Scientist: The target is a colicin immunity domain-containing protein from Pseudomonas: MNSPCVEYRDLMWKYLSGELSVLAFQMSYIDKFKGERRALDEDVFLLLDELFGDADAYTEDEGLLMEDSEFYLDEQRFKEKVKYVFDKLRLKTG

The starting binder is a nanobody, numbered sequentially along its chain: QVQLVESGGGSVQAGGSLRLSCAASGNTSRIEVMGWFRQAPGKEREGVAALDISDGDTYYADSVKGRFTVSLDNAKNTVYLQMNSLKPEDTALYYCAAEEASPTGAVLAIGDVDYWGQGTQVTVSA

Co-folded model of the target and the binder:
């Protein structure tokens, strides 16, 4: 079985590599993290929790993006957040 | 400039194996991640496997985990894709891809690929 870091980084790469759409990734990530019950290292938990907030802030609603661009994320900004967390998790498993 | 040349594609029956090769030439010293994408007819290109040259780390699409292995011969600047237990849904044009190191990190995200090969066809019949 894979470690939690491997599981999450692999899910992130499915999105980054084009296998998953941003909406499918958003839904899958939120569901996975909400259901997470394993004892995670604190630094891993903080990375995943921050990305959970980013996933929650992602929207395709242009009205929301225009109303509060500091809160809501478009896909470009969300992708950058995912890429960052992916790279940090990858380094912890290498 | 970097050139990527794939080889090893072909036709095989389901359950069979193939090994793809991708030779990199040119100024390869800046390449950090190499890997493979594929594009089935009527579908968008998607990632298959990647290898980070700096630390040897590998990562895979869920659909190929346990069946495909990406590896590197650093002396030859050649990345390989060993494909075992092939299924008809693996039929696609397979592309070698490479990304240079960057301040934002190289992870071989599809929009960040710097160099593509020409593609090699893999056909898996039932």

Colleague: All structures and binding effects here are model predictions, so experiments might show something different.

Scientist: The first trial changes the binder's CDR3: Glu99 to Asp, Gly105 to Ser and Ala109 to Ser. Glu99 grazes target Lys83, Gly105's backbone hydrogen-bonds to that lysine, and Ala109 rests on target Leu16. What happens?

Colleague: Predicted binding is about unchanged, so the start remains the working design. Ser109 adds a hydrogen bond to Leu16's backbone, while positions 99 and 105 let go of Lys83. Gains and losses may cancel.

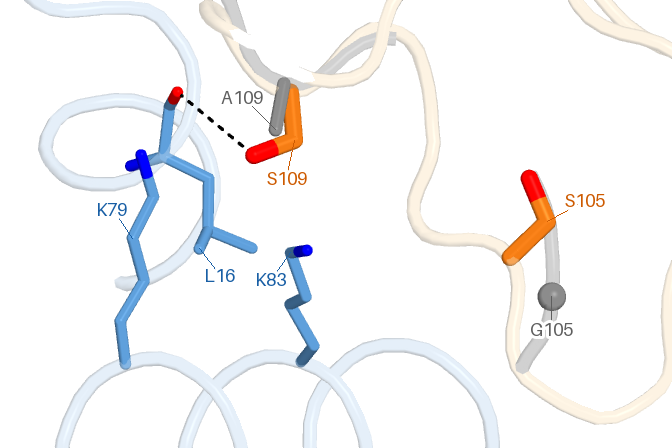
Ala109 to Ser and Gly105 to Ser near target Leu16, Lys79 and Lys83, with old side chains gray, new ones orange and target residues blue. In every panel, a dashed line is a polar contact in that particular model; the text follows the consensus of the predictions, so the two can differ.

Scientist: Next come Asp52 to Tyr in CDR2, and Ile110 to Pro and Asp112 to Glu in CDR3. On the target, Asp52 forms a salt bridge with Arg90, Ile110 bonds backbone to backbone with Leu16 and touches Ser17, and Asp112 pairs with Lys79 and Lys83.

Colleague: The set is predicted to impair binding, with no reliable pose, and is dropped. Proline lacks a backbone NH, which could disrupt the Leu16 bond, but no substitution is isolated.

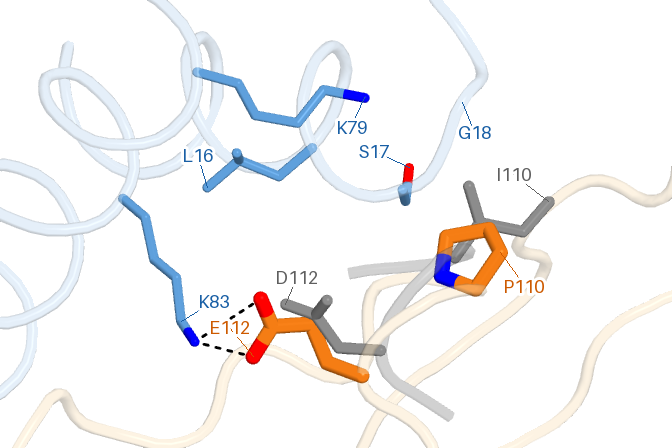
Ile110 to Pro and Asp112 to Glu near target Leu16, Ser17, Lys79 and Lys83.

Scientist: What about Thr58 to Pro and Tyr59 to Trp in CDR2, with Asp112 to Ser? Thr58's backbone hydrogen-bonds to target Arg9, Tyr59 lies against target Trp13, Phe86 and Arg90, and Asp112 has its lysine salt bridges.

Colleague: This is a poorer predicted binder and isn't kept. Trp59 preserves the packing, but Pro58 loses the Arg9 bond, Ser112 only hydrogen-bonds to Lys83, and binder Asp55 releases Arg90. The thinner polar network may be responsible.

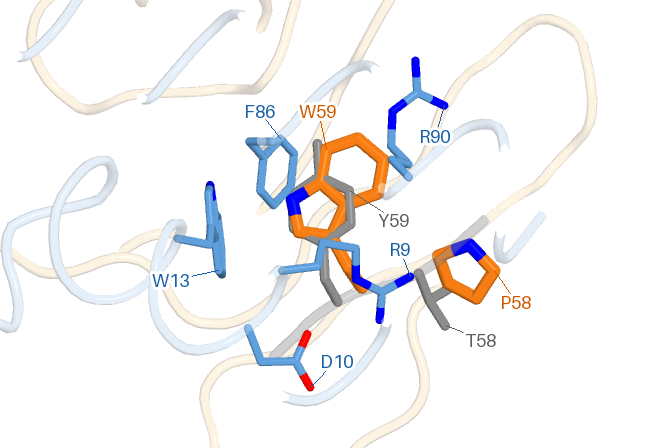
Tyr59 to Trp and Thr58 to Pro near target Arg9, Trp13, Phe86 and Arg90.

Scientist: Now Asp52 to Tyr, Tyr59 to Asp and, in CDR3, Thr104 to Ser. Asp52 pairs with target Arg90, Tyr59 covers target Trp13, Phe86 and Arg90, and Thr104 brushes target Lys83.

Colleague: These are expected to enhance affinity, and all three enter the working design. Tyr52 lies on Arg90. Asp59 forms a salt bridge with target Arg9, though it sits near the like charge of target Asp10. Ser104 hydrogen-bonds to target Glu80 and Lys83. Exchanging ring and acid may suit the two arginines, but the credit is shared.

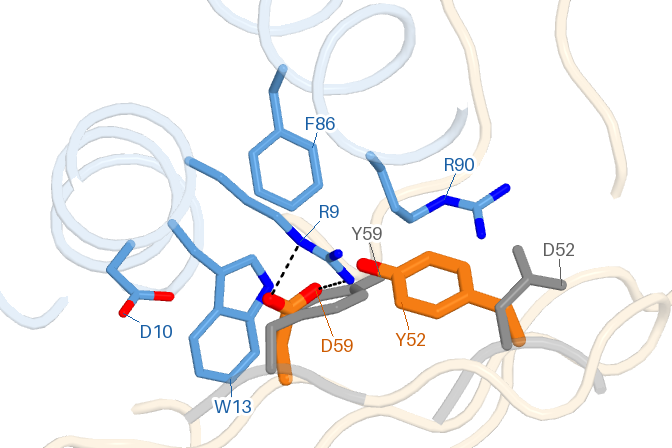
Tyr59 to Asp and Asp52 to Tyr near target Arg9, Asp10, Trp13, Phe86 and Arg90.

Scientist: How do Asp55 to Asn in CDR2, Ser104 to Gln and Ile110 to Ser fare? Asp55 pairs with target Arg90, Ser104 bonds to target Glu80 and Lys83, and Ile110 holds target Leu16 and Ser17.

Colleague: They are expected to hurt badly, so they are discarded. No dependable pose emerges. Losing a charge, lengthening a small side chain or removing hydrophobic bulk could each contribute.

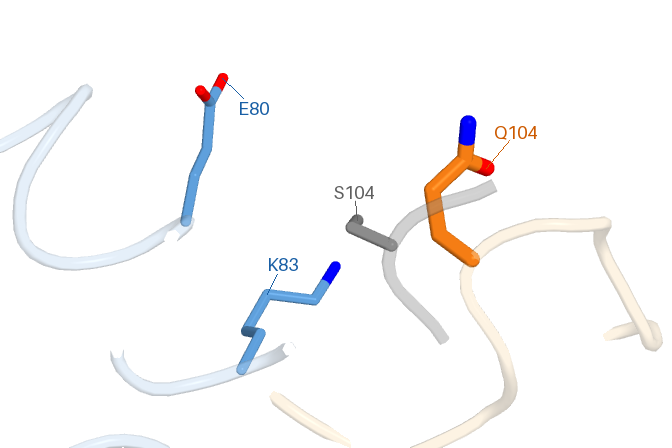
Ser104 to Gln near target Glu80 and Lys83.

Scientist: Take Glu99 to Met, Ser104 to Met and Ile110 to Val. On the target, Glu99 skims Lys83, Ser104 bonds to Glu80 and Lys83, and Ile110 meets Leu16 and Ser17.

Colleague: The result is a far poorer predicted binder with an uncertain placement, and it is set aside. Methionine cannot reproduce serine's hydrogen bonds and may crowd the target helix, though the other substitutions could matter too.

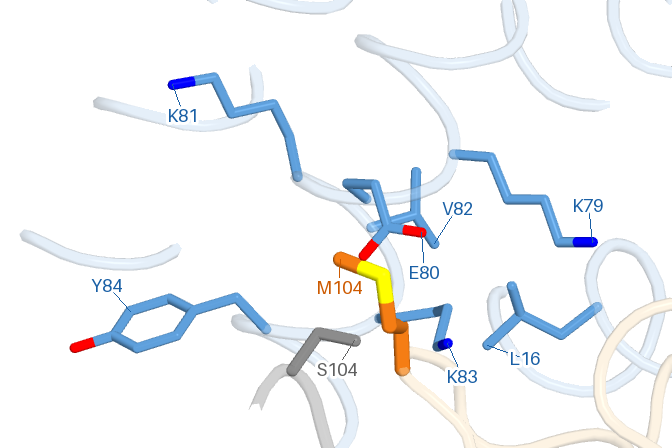
Ser104 to Met, laid onto the working design's pose, near target Glu80, Lys83 and Tyr84.

Scientist: And Ser104 to Thr alone, replacing the partner of target Glu80 and Lys83?

Colleague: Predicted affinity hardly moves, and serine stays. Thr104 bonds to Lys83 but not Glu80, suggesting that either small hydroxyl side chain serves here.

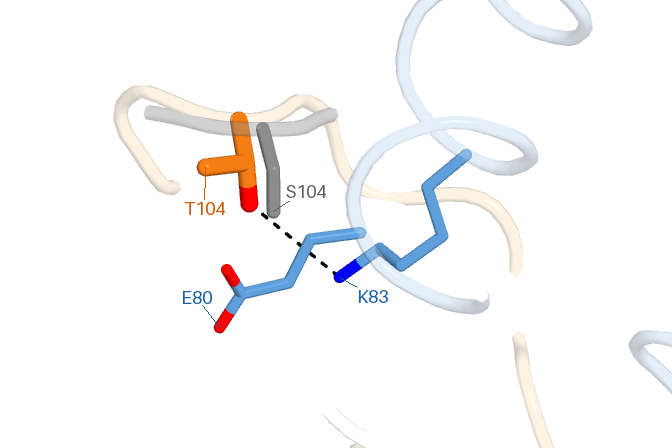
Ser104 to Thr near target Glu80 and Lys83.

Scientist: Ala50, in CDR2, sits against target Trp13. What does Ala50 to Leu do?

Colleague: It is predicted to impair binding and is left out. Leu50 still touches Trp13, but binder Ser104 and Val107 lose contacts with target Lys83. Leucine may be bulky enough to shift the fit.

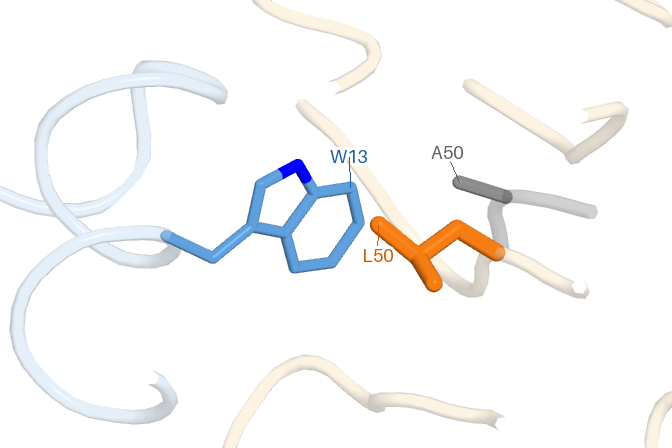
Ala50 to Leu beside target Trp13.

Scientist: Then Asp57 to Gln, where the CDR2 aspartate forms salt bridges with target Arg9 and Arg90?

Colleague: That is expected to reduce affinity, so aspartate stays. Gln57 hydrogen-bonds to Arg9 and the backbone of Arg90, while binder Thr58 loses its Arg9 bond. A neutral amide probably cannot replace a negative charge between two arginines.

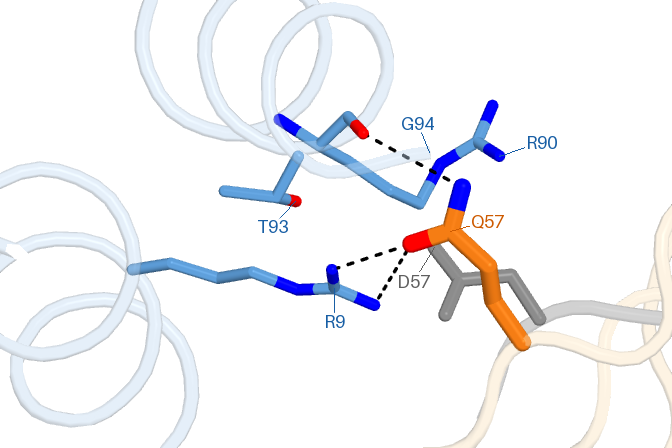
Asp57 to Gln near target Arg9 and Arg90.

Scientist: What of Asp112 to Gly? The aspartate pairs with target Lys79 and Lys83 but lies close to target Glu80.

Colleague: It is an equally good predicted binder, near enough, and the working design stands. Gly112 makes no lasting contact, and binder Glu99 picks up Lys83. That compensation, plus relief from repulsion by Glu80, may offset the lost salt bridges.

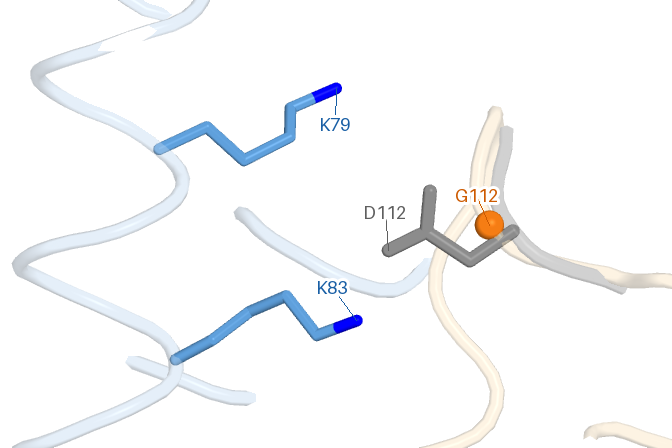
Asp112 to Gly near target Lys79 and Lys83.

Scientist: Suppose we take Tyr52 to Met, replacing the ring on target Arg90.

Colleague: That is expected to hurt severely, and tyrosine is retained. Met52 still touches Arg90, but binder Asp57 loses its salt bridge there. The flat ring may hold the arginine in place better than a flexible chain does.

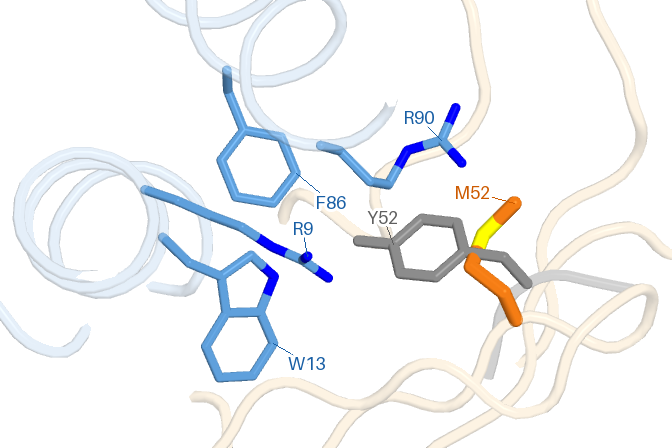
Tyr52 to Met near target Arg9, Trp13, Phe86 and Arg90.

Scientist: Consider Ala50 to Val, Thr58 to Arg and Asp112 to Met. On the target, Ala50 touches Trp13, Thr58's backbone bonds to Arg9, and Asp112 sits among Lys79, Glu80 and Lys83.

Colleague: This is a better predicted binder and becomes the working design. Val50 stays on Trp13, Arg58 only grazes Arg9, and Met112 lies along Lys79 and Glu80. Binder Glu99 pairs with Lys83, and binder Ile110 gains target Gly18 and a backbone bond to Lys79. Methionine may exploit the hydrocarbon stems of those charged residues, but its share isn't isolated.

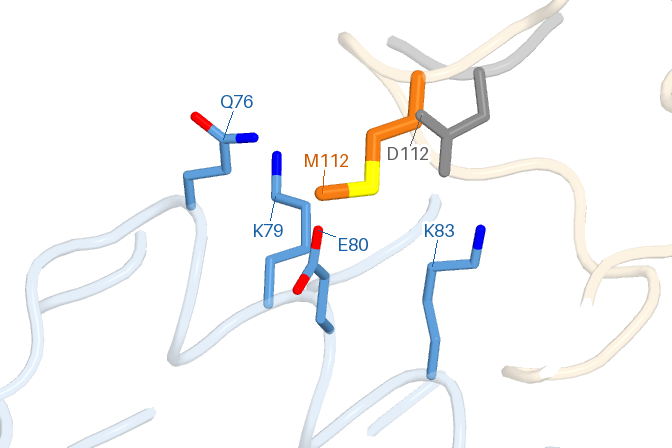
Asp112 to Met near target Gln76, Lys79, Glu80 and Lys83.

Scientist: Next are Tyr52 to Asp, Ser104 to Trp and, also in CDR3, Val107 to Phe. Tyr52 contacts target Phe86 and Arg90, Ser104 lightly meets the target helix from Glu80 to Asp87, and Val107 rests on target Lys83 and Phe86.

Colleague: They are predicted to impair binding greatly, leave no trustworthy pose and go no further. Two large rings may not fit against that helix, and the ring on Arg90 disappears at the same time.

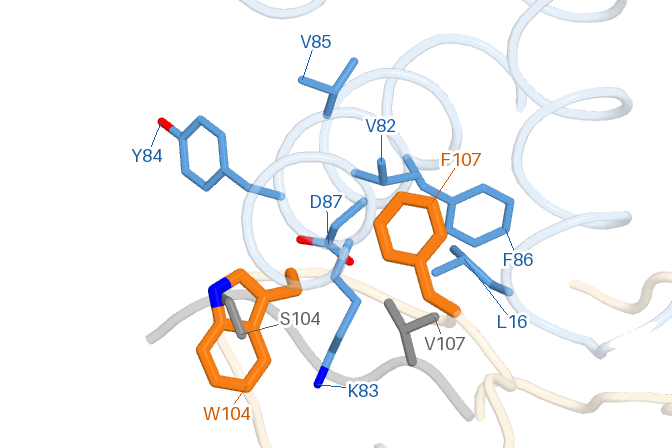
Ser104 to Trp and Val107 to Phe, laid onto the working design's pose, near target Lys83, Tyr84, Phe86 and Asp87.

Scientist: How about Asp59 to Tyr by itself? The aspartate pairs with target Arg9, touches target Trp13 and is close to target Asp10.

Colleague: Expected affinity is sharply reduced, so Asp59 remains. Tyr59 spreads over target Arg9, Trp13, Phe86 and Arg90, yet both its position and binder Asp57 lose their salt bridges to Arg9. In this setting, charge pairing apparently outweighs broader packing.

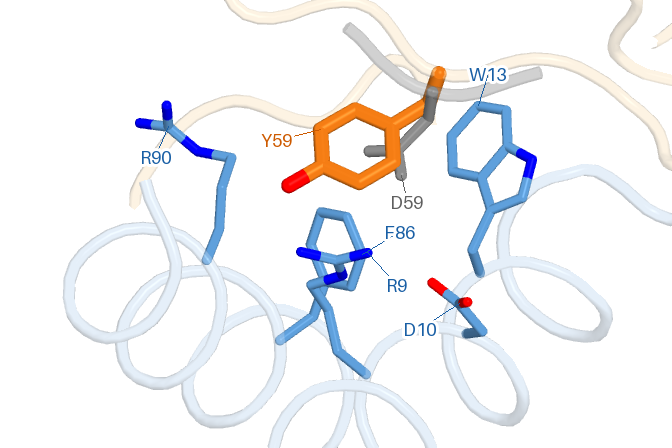
Asp59 to Tyr near target Arg9, Asp10, Trp13, Phe86 and Arg90.

Scientist: Now Asp57 to Ser, with Ala106 to Ser and Met112 to Leu in CDR3. On the target, Asp57 bridges Arg9 and Arg90, Ala106 skims Asp87, and Met112 covers Lys79 and Glu80.

Colleague: The combination is expected to hurt and isn't adopted. Ser57 loses both salt bridges, Ser106 makes only glancing contacts, and Leu112 keeps just Lys79. The missing charge is a plausible cause, given the glutamine result at 57.

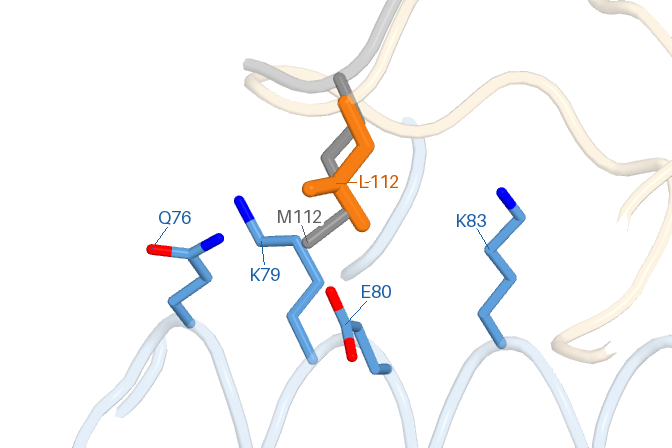
Met112 to Leu near target Gln76, Lys79, Glu80 and Lys83.

Scientist: What about Asp57 to Ser, Asp59 to Leu and Leu108 to Asn? Both aspartates pair with target Arg9, Asp57 also with target Arg90, and Leu108 in CDR3 brushes target Leu16.

Colleague: That is a much poorer predicted binder, without a credible pose, and is dropped. Removing both acidic partners of Arg9 is a likely reason, although Asn108 may contribute.

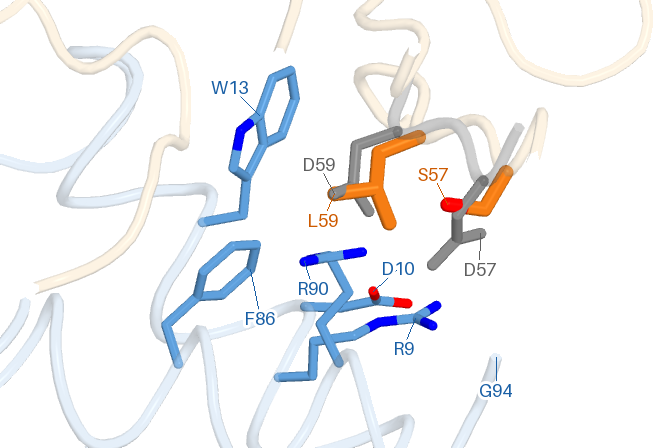
Asp59 to Leu and Asp57 to Ser near target Arg9, Trp13, Phe86 and Arg90.

Scientist: Then Val50 to Met, with Pro103 to Val and Leu108 to Phe in CDR3? Val50 sits on target Trp13, while Pro103 and Leu108 just reach target Tyr84 and Leu16, respectively.

Colleague: These are predicted to impair binding heavily and aren't kept. Met50 still meets Trp13, Val103 has no stable contact, Phe108 stays marginal, and binder Ile110 loses target Gly18. Such modest shifts explain little; crowding at 50 or a changed loop shape is possible.

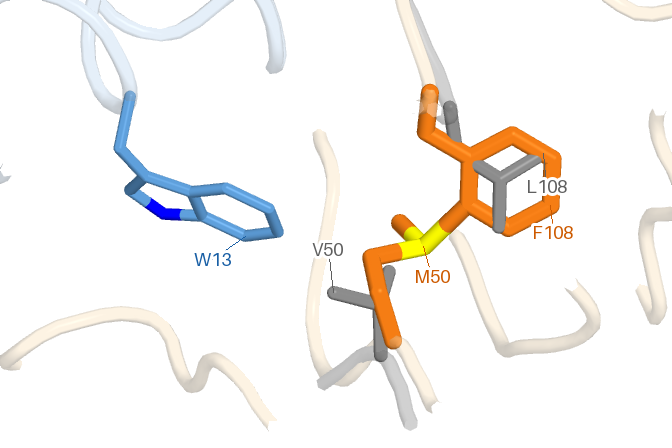
Val50 to Met and Leu108 to Phe, with target Trp13.

Scientist: Val113, in CDR3, has no persistent contact with the target. What does Val113 to Ile do?

Colleague: It is predicted to improve binding and joins the working design. Ile113 makes no steady contact either, but binder Met112 reaches target Gln76 and framework Phe37 meets target Ser17, while binder Glu99 releases target Lys83. The effect is presumably indirect, perhaps through how CDR3 settles.

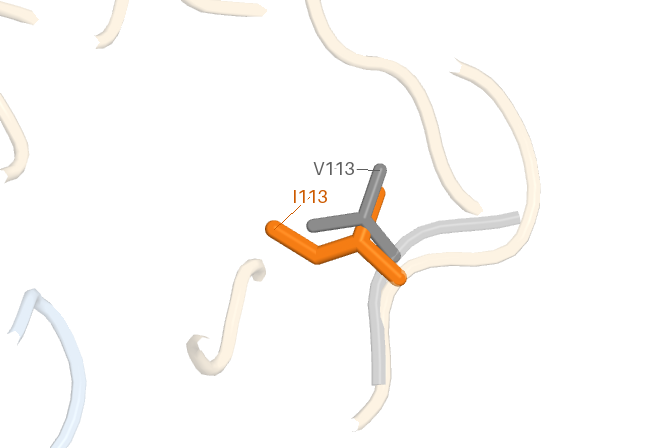
Val113 to Ile, with no target residue close enough to draw.

Scientist: And Tyr52 to Phe, Arg58 to Thr and Ser104 to Thr? On the target, Tyr52 contacts Phe86 and Arg90, Arg58 grazes Arg9, and Ser104 bonds to Glu80 and touches Lys83 and Tyr84.

Colleague: Together they are expected to reduce affinity greatly, so the working design holds. Phe52 keeps the packing, Thr58 regains its backbone bond to Arg9, and Thr104 bonds to Lys83 instead. Binder Phe37, Ala109 and Ile110 each lose a contact. Thr104 was neutral earlier, which may point to the tyrosine hydroxyl or Arg58, but the contacts don't settle it.

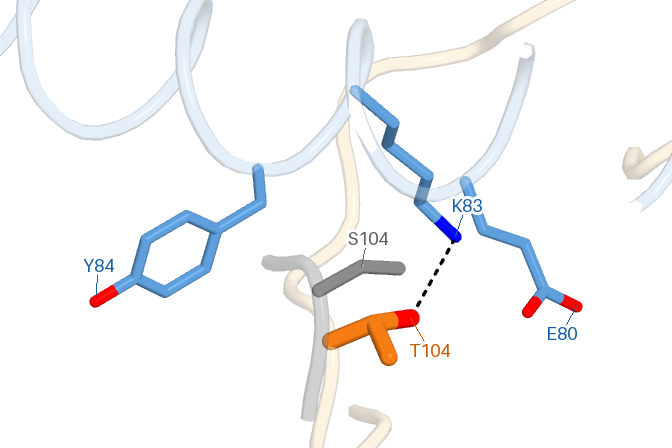
Ser104 to Thr near target Glu80, Lys83 and Tyr84.

Scientist: Which design is best overall?

Colleague: The one carrying Val50, Tyr52, Arg58, Asp59, Ser104, Met112 and Ile113. It is a far better predicted binder than the start, with a confidently modelled interface.

Its sequence is: QVQLVESGGGSVQAGGSLRLSCAASGNTSRIEVMGWFRQAPGKEREGVAVLYISDGDRDYADSVKGRFTVSLDNAKNTVYLQMNSLKPEDTALYYCAAEEASPSGAVLAIGMIDYWGQGTQVTVSA

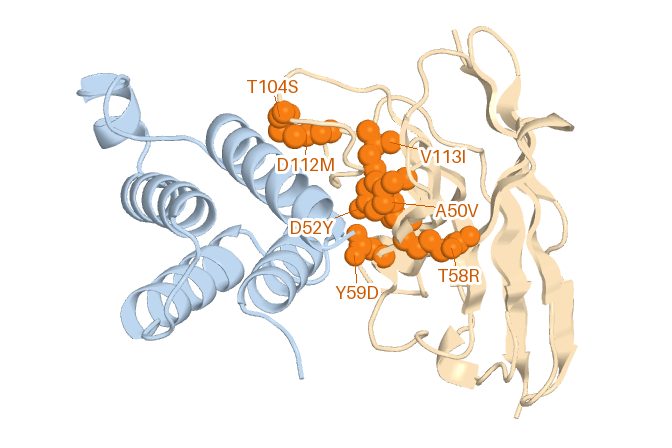
The final complex, with the target pale blue, the binder pale orange and side chains that differ from the start as orange spheres.

Scientist: So what does this target want from a binder?

Colleague: The predictions favor acids at binder positions 55, 57 and 59, facing target Arg9 and Arg90, with Tyr52 against target Phe86 and Arg90. Single substitutions support Tyr52, Asp57 and Asp59 most directly. Target Trp13 seems to suit a compact side chain at 50.

In CDR3, they favor a small hydroxyl residue at 104, Val107 on target Lys83 and Phe86, and Ala109 and Ile110 along target Leu16 to Gly18, with the backbone bond to Leu16 intact. Position 112 needs no charge: the best design lays methionine across target Gln76, Lys79, Glu80 and Lys83, with Ile113 beside it. From the framework, Phe37 and Gly47 meet target Ser17, and Asp62 pairs with target Lys14.

They disfavor neutralizing 57 or 59, methionine at 52 and leucine at 50. Long or bulky residues at 104 and replacements of Ile110 also look risky, though those appear only in combinations.